# Tuning a minibinder against a transglycosylase SLT domain-containing protein

The target is a transglycosylase SLT domain-containing protein from Gammaproteobacteria.

Target sequence: MGICATELREFVIRPTLEHLDSYSLAAENLLLATAAQESGLGFHLRQDSGERKGLGIYQINEDLHNDIWDNYLALDADLASTVRGIASQHDFLKQPHAELATNLTYSTAIAWLIYRRANVVLPSDCNMMALADCWLKFYPTIQENPSAEHFTSNVKFFIGPETGIAA

Starting minibinder: QLEDEDYIEVSFFLLADIIEHARALLESGRLQVYVDDGDDEELVPNFDPDTLDPSATYEYSVVEDEDGEDVMRIRRV

Structure prediction before any mutation:
């Protein structure tokens, strides 16, 4: 129904983390599981529930997108230049928030920086429960009543039985 | 063609970063920037994002004019 998990890892998440000099299997798994929880690996790209509107596979809202630029990227010009270089040349000029929905590499970079700004520390043996706890604690989801149990259920459902994530 | 409701609200630094990365278009005349202060809309040649107020919130739109050139309109919210 959504994007193939193996292809999302190979073509999007891993190269993005490598580009940001941030690759670890735990970080890759965290982003994949976040996309599964937030959008079903891209089953939907927009969700509007009143005042909060999520965009893209990670369901990042416009306020959070602005906040990352103003309060994180503004403090690190080299990183800001790197992230801007991932975005489209012309479309980003016209519709910067829509880039979250249309550019998988850009939205993956922003999603990772949300966690990095929160100073997330992932153990090398990061299992499903550790990922769920991290997401629950640090990811500003627009979903109502978030729980680790719901996260685990959705991750297994959308990624499938061979998740690549330790139990 | 954009109407008033088609403006995009952006933070100060995101807008400044967008404009700086469009610098070549500004310098070649392929992007024109108009600033709307409520009374008049004025063309600002070689717009400098450092003139923006960091404490303000802005909206902007980009539309193509009749000659196919991009026109950016910026207004304070």
């Amino acid at each position: 129904m959504g994007i193939c998990a193996t292809e999302l890892r190979e073509f999007v998440i891993r190269p993005t983390l490598e580009h940001l000099d941030s690759y670890s299997l735990a970080a890759e798994n965290l982003l994949l599981a976040t996309a599964a929880q937030e959008s079903g690996l891209g089953f939907h790209l927009r969700q509007d529930s009143g005042e909060r509107k999520g965009l893209g596979i990670y369901q990042i809202n416009e306020d959070l997108h602005n906040d990352i630029w103003d309060n994180y990227l503004a403090l690190d010009a080299d990183l800001a230049s790197t992230v801007r270089g991932i975005a489209s040349q012309h479309d980003f000029l016209k519709q910067p928030h829509a880039e979250l929905a249309t550019n998988l590499t850009y939205s993956t970079a922003i999603a990772w920086l949300i966690y990095r700004r929160a100073n997330v520390v992932l153990p090398s043996d990061c299992n499903m429960m550790a990922l769920a706890d991290c997401w629950l604690k640090f990811y500003p989801t627009i979903q109502e009543n978030p729980s680790a149990e719901h996260f685990t259920s959705n991750v297994k459902f959308f990624i499938g039985p061979e998740t690549g994530i330790a139990a | 063609q954009l109407e008033d409701e088609d403006y995009i609200e952006v933070s100060f630094f995101l807008l400044a970063d967008i404009i700086e990365h469009a610098r070549a278009l500004l310098e070649s005349g392929r992007l024109q920037v108009y600033v709307d202060d409520g009374d008049d809309e004025e063309l600002v040649p070689n717009f400098d994002p450092d003139t923006l107020d960091p404490s303000a919130t802005y909206e902007y739109s980009v539309v193509e004019d009749e000659d196919g050139e991009d026109v950016m309109r910026i207004r304070r919210v």

Every structure and effect on binding described here is computed from a predicted model of the interface, not measured.

## 1. p.Asp17Ala

Predicted effect of p.Asp17Ala on target engagement: improved relative to the starting design. In the binder's first helix, Asp17 packs against target Trp69 and Arg84 and forms a salt bridge with the arginine. Alanine keeps only the Trp69 contact, while binder Glu20 now reaches Arg84 and binder Leu31 meets target Leu93. Burying a carboxylate beside tryptophan may cost more than the salt bridge repays. This candidate becomes the parent, the best design so far and the basis for the next substitution.

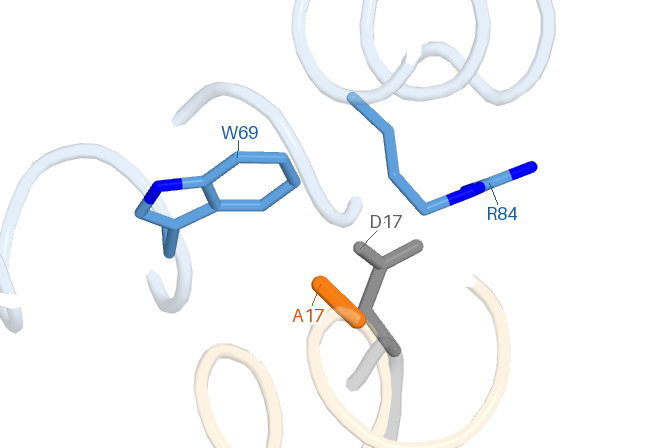
Binder p.Asp17Ala beside target Trp69 and Arg84, with the old side chain gray, the new one orange and target residues blue. In every panel, a dashed line is a polar contact in that particular model; the discussion ignores those that don't recur across predictions.

## 2. p.Leu14Val

With p.Leu14Val, affinity for the target will probably fall sharply. In the parent, this helical leucine rests against target Trp69 and Phe92; the candidate yields no reliable bound arrangement. Valine is shorter and less suited to helices, so it may fail to fill the space between these aromatic rings. Leucine stays.

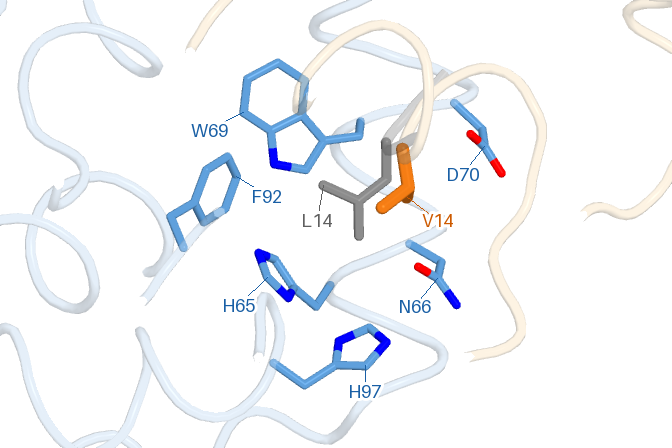
Binder p.Leu14Val with nearby target residues, including Trp69 and Phe92.

## 3. p.His21Asn

In silico, the p.His21Asn candidate's affinity improves over the parent's. Further along the same helix, histidine donates hydrogen bonds to the backbone of target Arg84 and Ser88. Asparagine bonds to the backbone of Ala87 and Ser88 instead, and still packs against Arg84 and Phe92. Binder Leu14 also gains target His65, and binder Met72 gains target Leu93, suggesting that the smaller amide allows a closer fit. The substitution is carried forward.

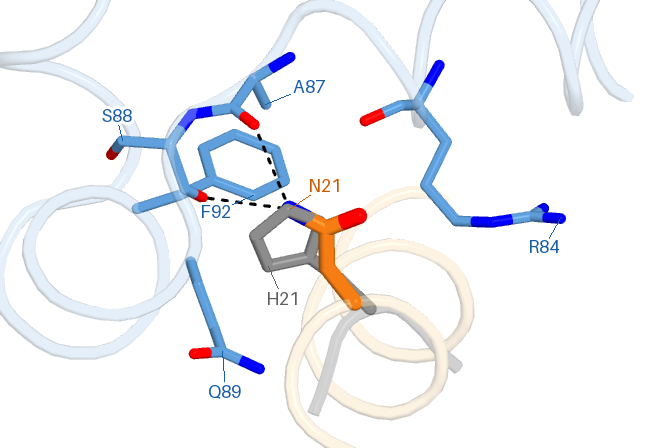
Binder p.His21Asn among target Arg84, Ala87, Ser88, Gln89 and Phe92.

## 4. p.Ser11Gly

The computed effect of p.Ser11Gly on binding is favorable. In the loop just before the binder's first helix, serine hydrogen-bonds to target Asn66 and Asp70. Glycine keeps only the backbone bond to Asn66, but the backbones of binder Phe12 and Leu14 now bond to target Asp70. Removing the side chain plausibly lets that carboxylate settle against the free NH groups at the start of the helix. This candidate is the new parent.

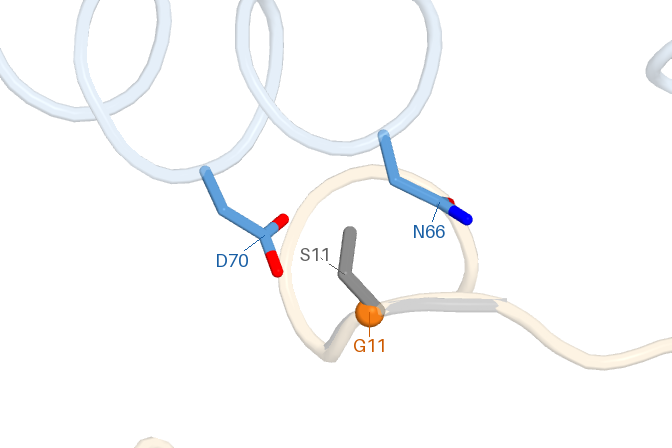
Binder p.Ser11Gly next to target Asn66 and Asp70.

## 5. p.Glu20His

Predicted effect of p.Glu20His on target engagement: greatly reduced relative to the parent. The helical glutamate lies against target Arg84, whereas histidine makes no consistent contact. A flexible, negative side chain probably complements the arginine better than a mostly neutral ring. Glutamate is retained.

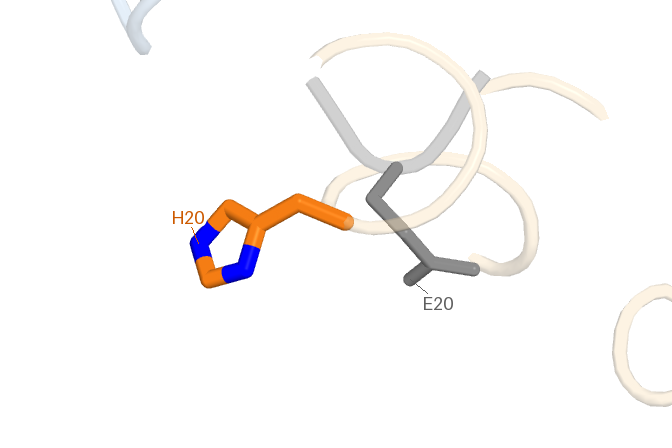
Binder p.Glu20His, with the old binder laid onto the new pose and no target residue close enough to draw.

## 6. p.Val10Tyr

With p.Val10Tyr, affinity is expected to drop steeply. Valine, in the binder's first strand, only grazes target Asn66, Pro96 and His97, yet with tyrosine the complex cannot be modelled confidently. The large ring may crowd the interface or disturb the binder's fold. The parent is unchanged.

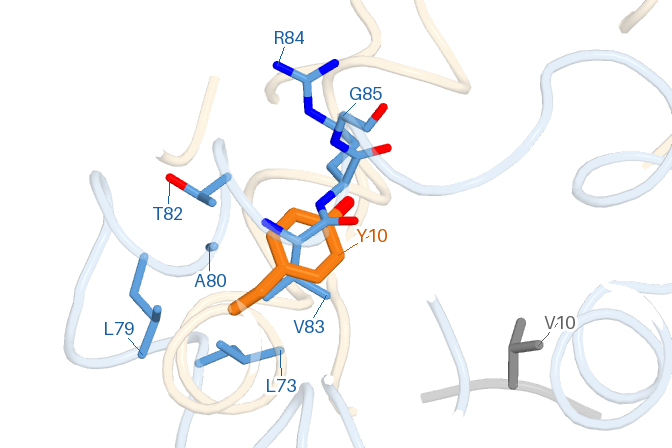
Binder p.Val10Tyr laid onto the earlier design's pose, with target residues including Leu73, Val83 and Arg84.

## 7. p.Leu14Ala

In silico, the p.Leu14Ala candidate's affinity falls far below the parent's. Leucine by now packs against target His65, Asn66, Trp69 and Phe92; alanine reaches only Trp69, though the backbone bond to target Asp70 survives. Binder Gly11 also loses its bond to Asn66, and binder Ala17 and Tyr60 lose some packing. Alanine suits helices, so missing bulk is the likely problem, as it may be for valine. Leucine is kept.

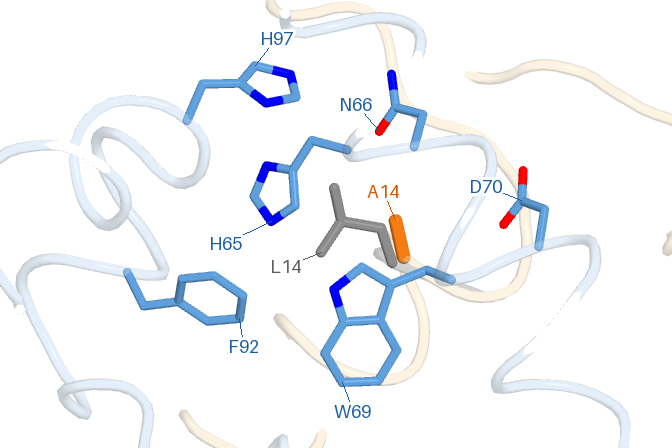
Binder p.Leu14Ala near target His65, Asn66, Trp69 and Phe92.

## 8. p.Phe13Tyr

The predicted effect of p.Phe13Tyr on binding is essentially null. Near the start of the binder's helix, either ring packs against target Trp69, Asp70 and Ala74, with the same backbone bond to Asp70. The added hydroxyl seems tolerated but finds no partner. The parent keeps phenylalanine.

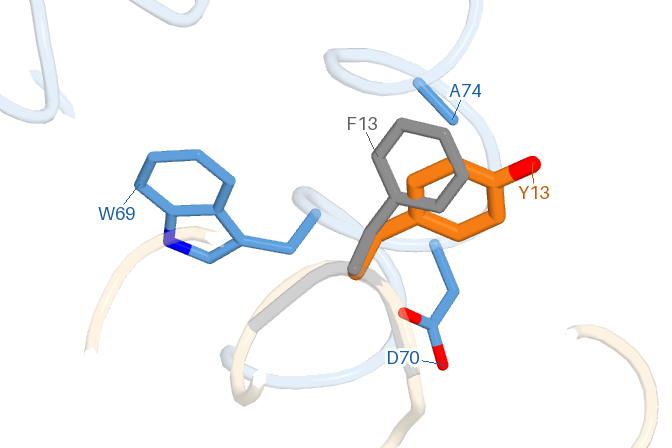
Binder p.Phe13Tyr beside target Trp69, Asp70 and Ala74.

## 9. p.Ile8Leu

Predicted effect of p.Ile8Leu on target engagement: much reduced relative to the parent. Isoleucine in the first strand packs against target Pro96, while the leucine candidate has no dependable docked position. The two residues are isomers, so shape probably matters: isoleucine branches next to the backbone, which favors strands. It remains in place.

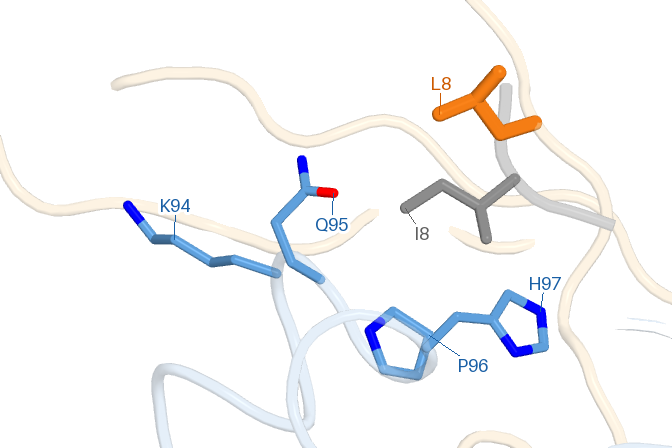
Binder p.Ile8Leu laid onto the earlier design's pose, near target Lys94, Gln95, Pro96 and His97.

## 10. p.Glu9Arg

With p.Glu9Arg, affinity for the target will probably increase. Both residues make the same backbone hydrogen bond from the first strand to target His97, so the contacts do not explain the gain. One possibility is that reversing a charge on this very acidic binder eases longer-range repulsion. The candidate becomes the parent.

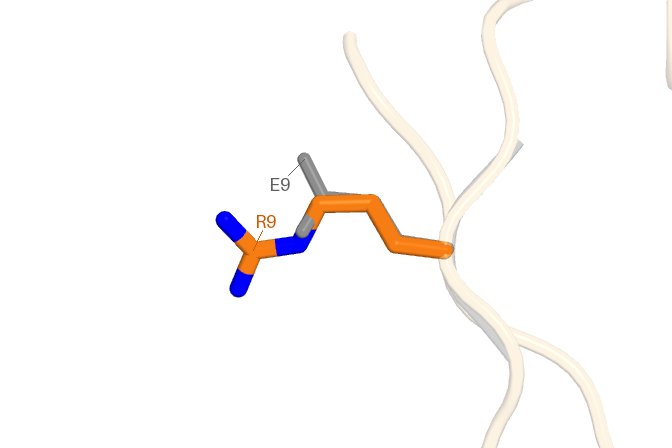
Binder p.Glu9Arg, with no target residue close enough to draw.

## 11. p.Ala24Pro

In silico, the p.Ala24Pro candidate's affinity declines steeply from the parent's. Alanine just brushes target Gln89, and proline makes no lasting contact. Binder Leu14 also loses target His65, and binder Asp70 loses its hydrogen bond to target His90. Proline lacks the backbone NH that a helix needs, so a distorted helix could explain these distant losses. The substitution is dropped.

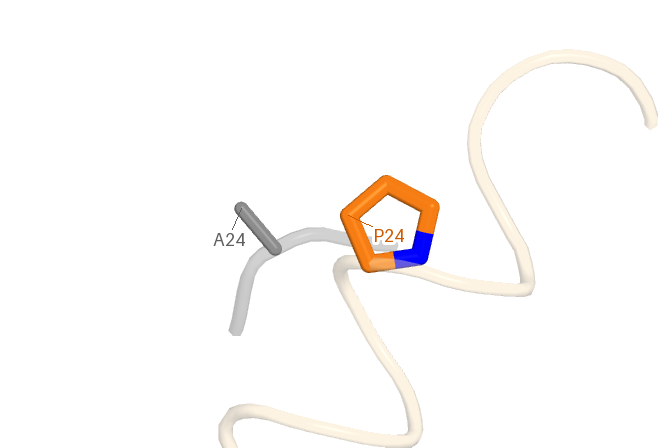
Binder p.Ala24Pro, with the old binder laid onto the new pose and no target residue near enough to show.

## 12. p.Gly11Asn

The computed effect of p.Gly11Asn on binding is unfavorable. Asparagine preserves the loop's backbone bond to target Asn66 and adds packing against target Asn66 and Asp70, while binder Leu25 picks up target Gln89. The extra contacts do not pay off: as with serine, a side chain here may hinder the helix's approach. Glycine stays.

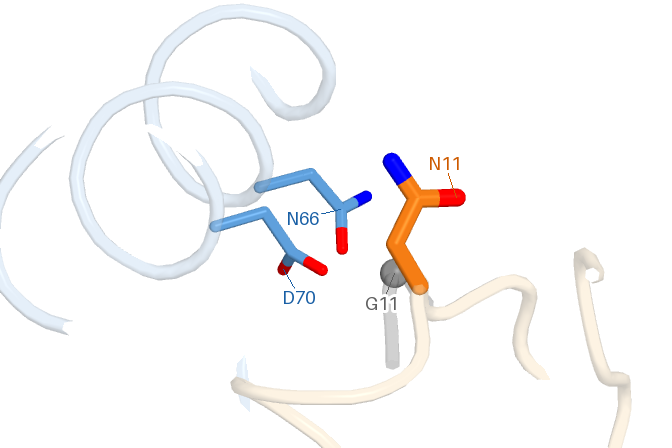
Binder p.Gly11Asn beside target Asn66 and Asp70.

## 13. p.Ala24Ser

Predicted effect of p.Ala24Ser on target engagement: greatly reduced relative to the parent. Serine turns a glancing contact with target Gln89 into a hydrogen bond, so the contacts alone do not account for the loss. Both serine and proline favor helices less than alanine does, hinting that this position mainly supports the binder's shape. Alanine is retained.

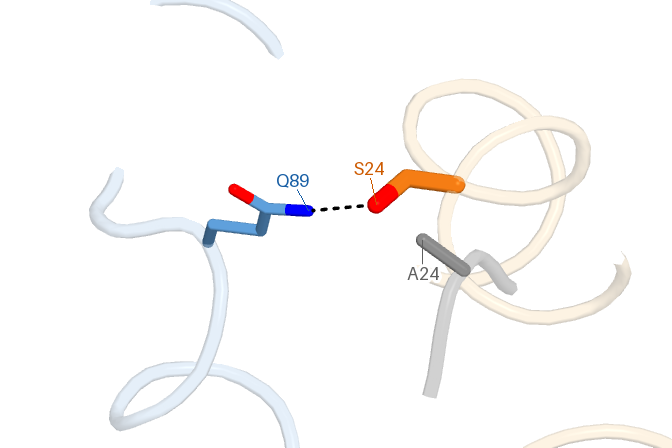
Binder p.Ala24Ser next to target Gln89.

## 14. p.Leu25Tyr

With p.Leu25Tyr, affinity will probably stay about the same. Late in the binder's first helix, leucine skims target His90 and Leu93, whereas tyrosine packs against His90. This position appears peripheral, with room for a ring but little reward for it. The parent stands.

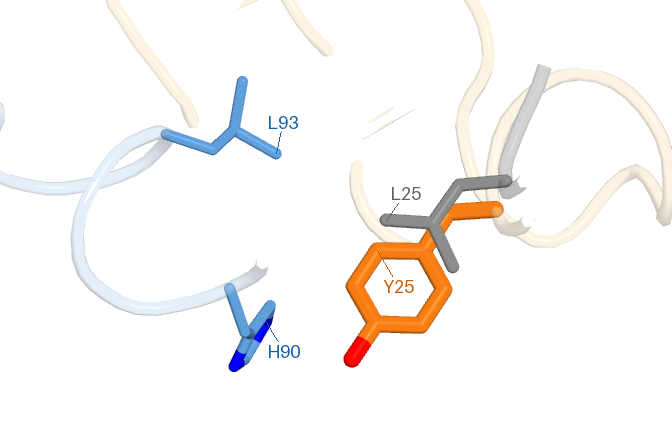
Binder p.Leu25Tyr near target His90 and Leu93.

## 15. p.Gly11Leu

In silico, the p.Gly11Leu candidate's affinity is far lower than the parent's. Glycine bonds through its backbone to target Asn66, but leucine leaves no convincing model of the complex. A bulky, nonpolar group probably cannot fit this tight, polar spot. Glycine, which also outperforms serine and asparagine in the predictions, is kept.

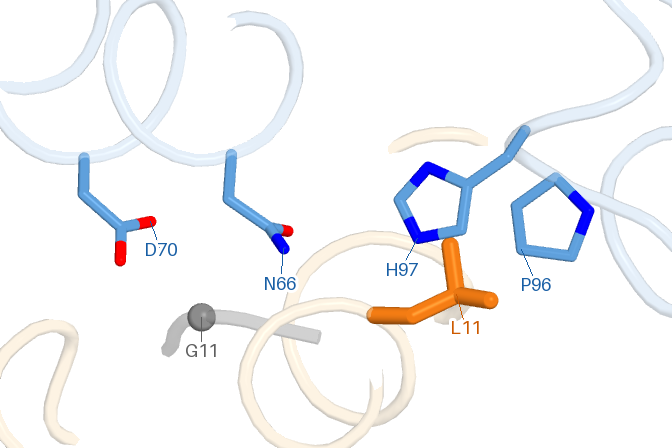
Binder p.Gly11Leu laid onto the earlier design's pose, with target Asn66, Asp70, Pro96 and His97.

## 16. p.Asp70Gly

The predicted effect of p.Asp70Gly on binding is unfavorable. The binder's own Asp70, in its fifth strand, hydrogen-bonds to target His90 and forms a salt bridge with target Lys94. Glycine loses both interactions, which likely explains the decline, and may also loosen the strand. Aspartate stays.

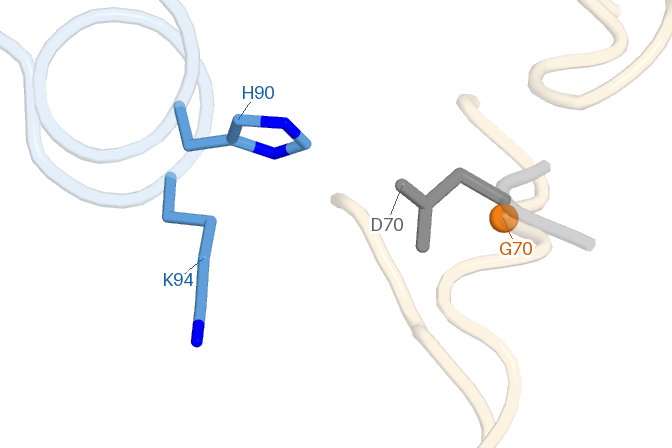
Binder p.Asp70Gly near target His90 and Lys94.

## 17. p.Asp70Thr

Predicted effect of p.Asp70Thr on target engagement: reduced relative to the parent. Threonine suits strands and is polar, yet it only grazes target His90 and Leu93, replacing neither the hydrogen bond nor the salt bridge. Together with the glycine result, this points to the carboxylate as the useful feature. The parent is unchanged.

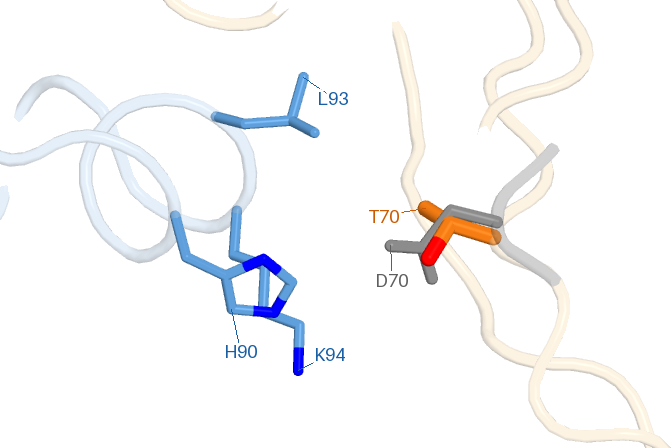
Binder p.Asp70Thr with target His90, Leu93 and Lys94.

## 18. p.Ala17Asp

With p.Ala17Asp, affinity is expected to decrease. Both residues pack against target Trp69 and Arg84 here, and aspartate restores the original salt bridge. However, binder Leu14 loses target His65, binder Glu20 loses Arg84, and binder Asn21 loses its bond to the Arg84 backbone. The salt bridge seems to come at the expense of its neighbors' fit, so alanine remains.

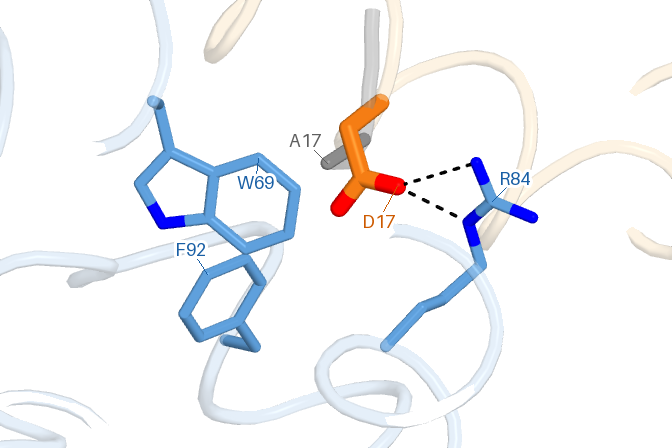
Binder p.Ala17Asp among target Trp69, Arg84 and Phe92.

## The resulting design

The best design is candidate 10, which carries p.Glu9Arg, p.Ser11Gly, p.Asp17Ala and p.His21Asn. It has a confidently modelled interface and is predicted to bind far better than the starting minibinder.

Final sequence: QLEDEDYIRVGFFLLAAIIENARALLESGRLQVYVDDGDDEELVPNFDPDTLDPSATYEYSVVEDEDGEDVMRIRRV

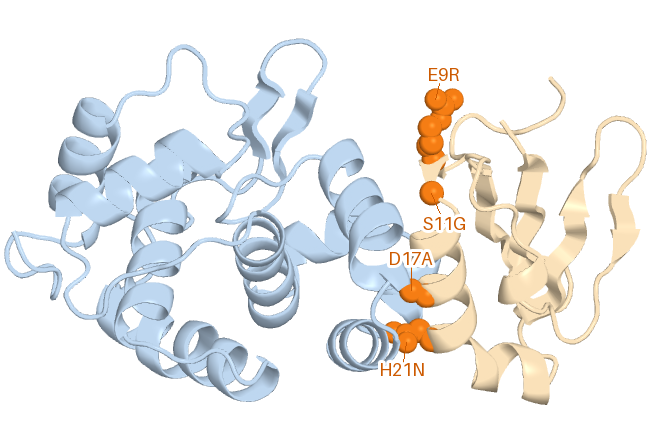
The final complex, with the target pale blue, the binder pale orange and side chains that differ from the start as orange spheres.

## What this target wants from a binder

The predictions favor a helix laid against target Trp69, Arg84 and Phe92. On the binder, that means an aromatic ring at 13, a full-sized leucine at 14, alanine at 17, glutamate at 20 and a compact amide at 21 to reach the target's backbone. Glycine at 11 appears to let the start of the helix meet target Asp70.

Around target Leu93 and Pro96, the models show nonpolar packing from binder Ile8, Ile18, Ala22, Leu31, Tyr60, Val62 and Met72, although only Ile8 is tested. Binder Asp70 supplies an acidic partner for target His90 and Lys94, and arginine is preferred to glutamate at binder position 9, for uncertain reasons.

The predictions argue against shrinking binder Leu14, swapping Ile8 for leucine, adding bulk at 10 or 11, removing the acids at 20 or 70, and placing proline or serine at 24. They also caution against chasing individual bonds: aspartate at 17 and serine at 24 each add one, yet both lower the computed affinity.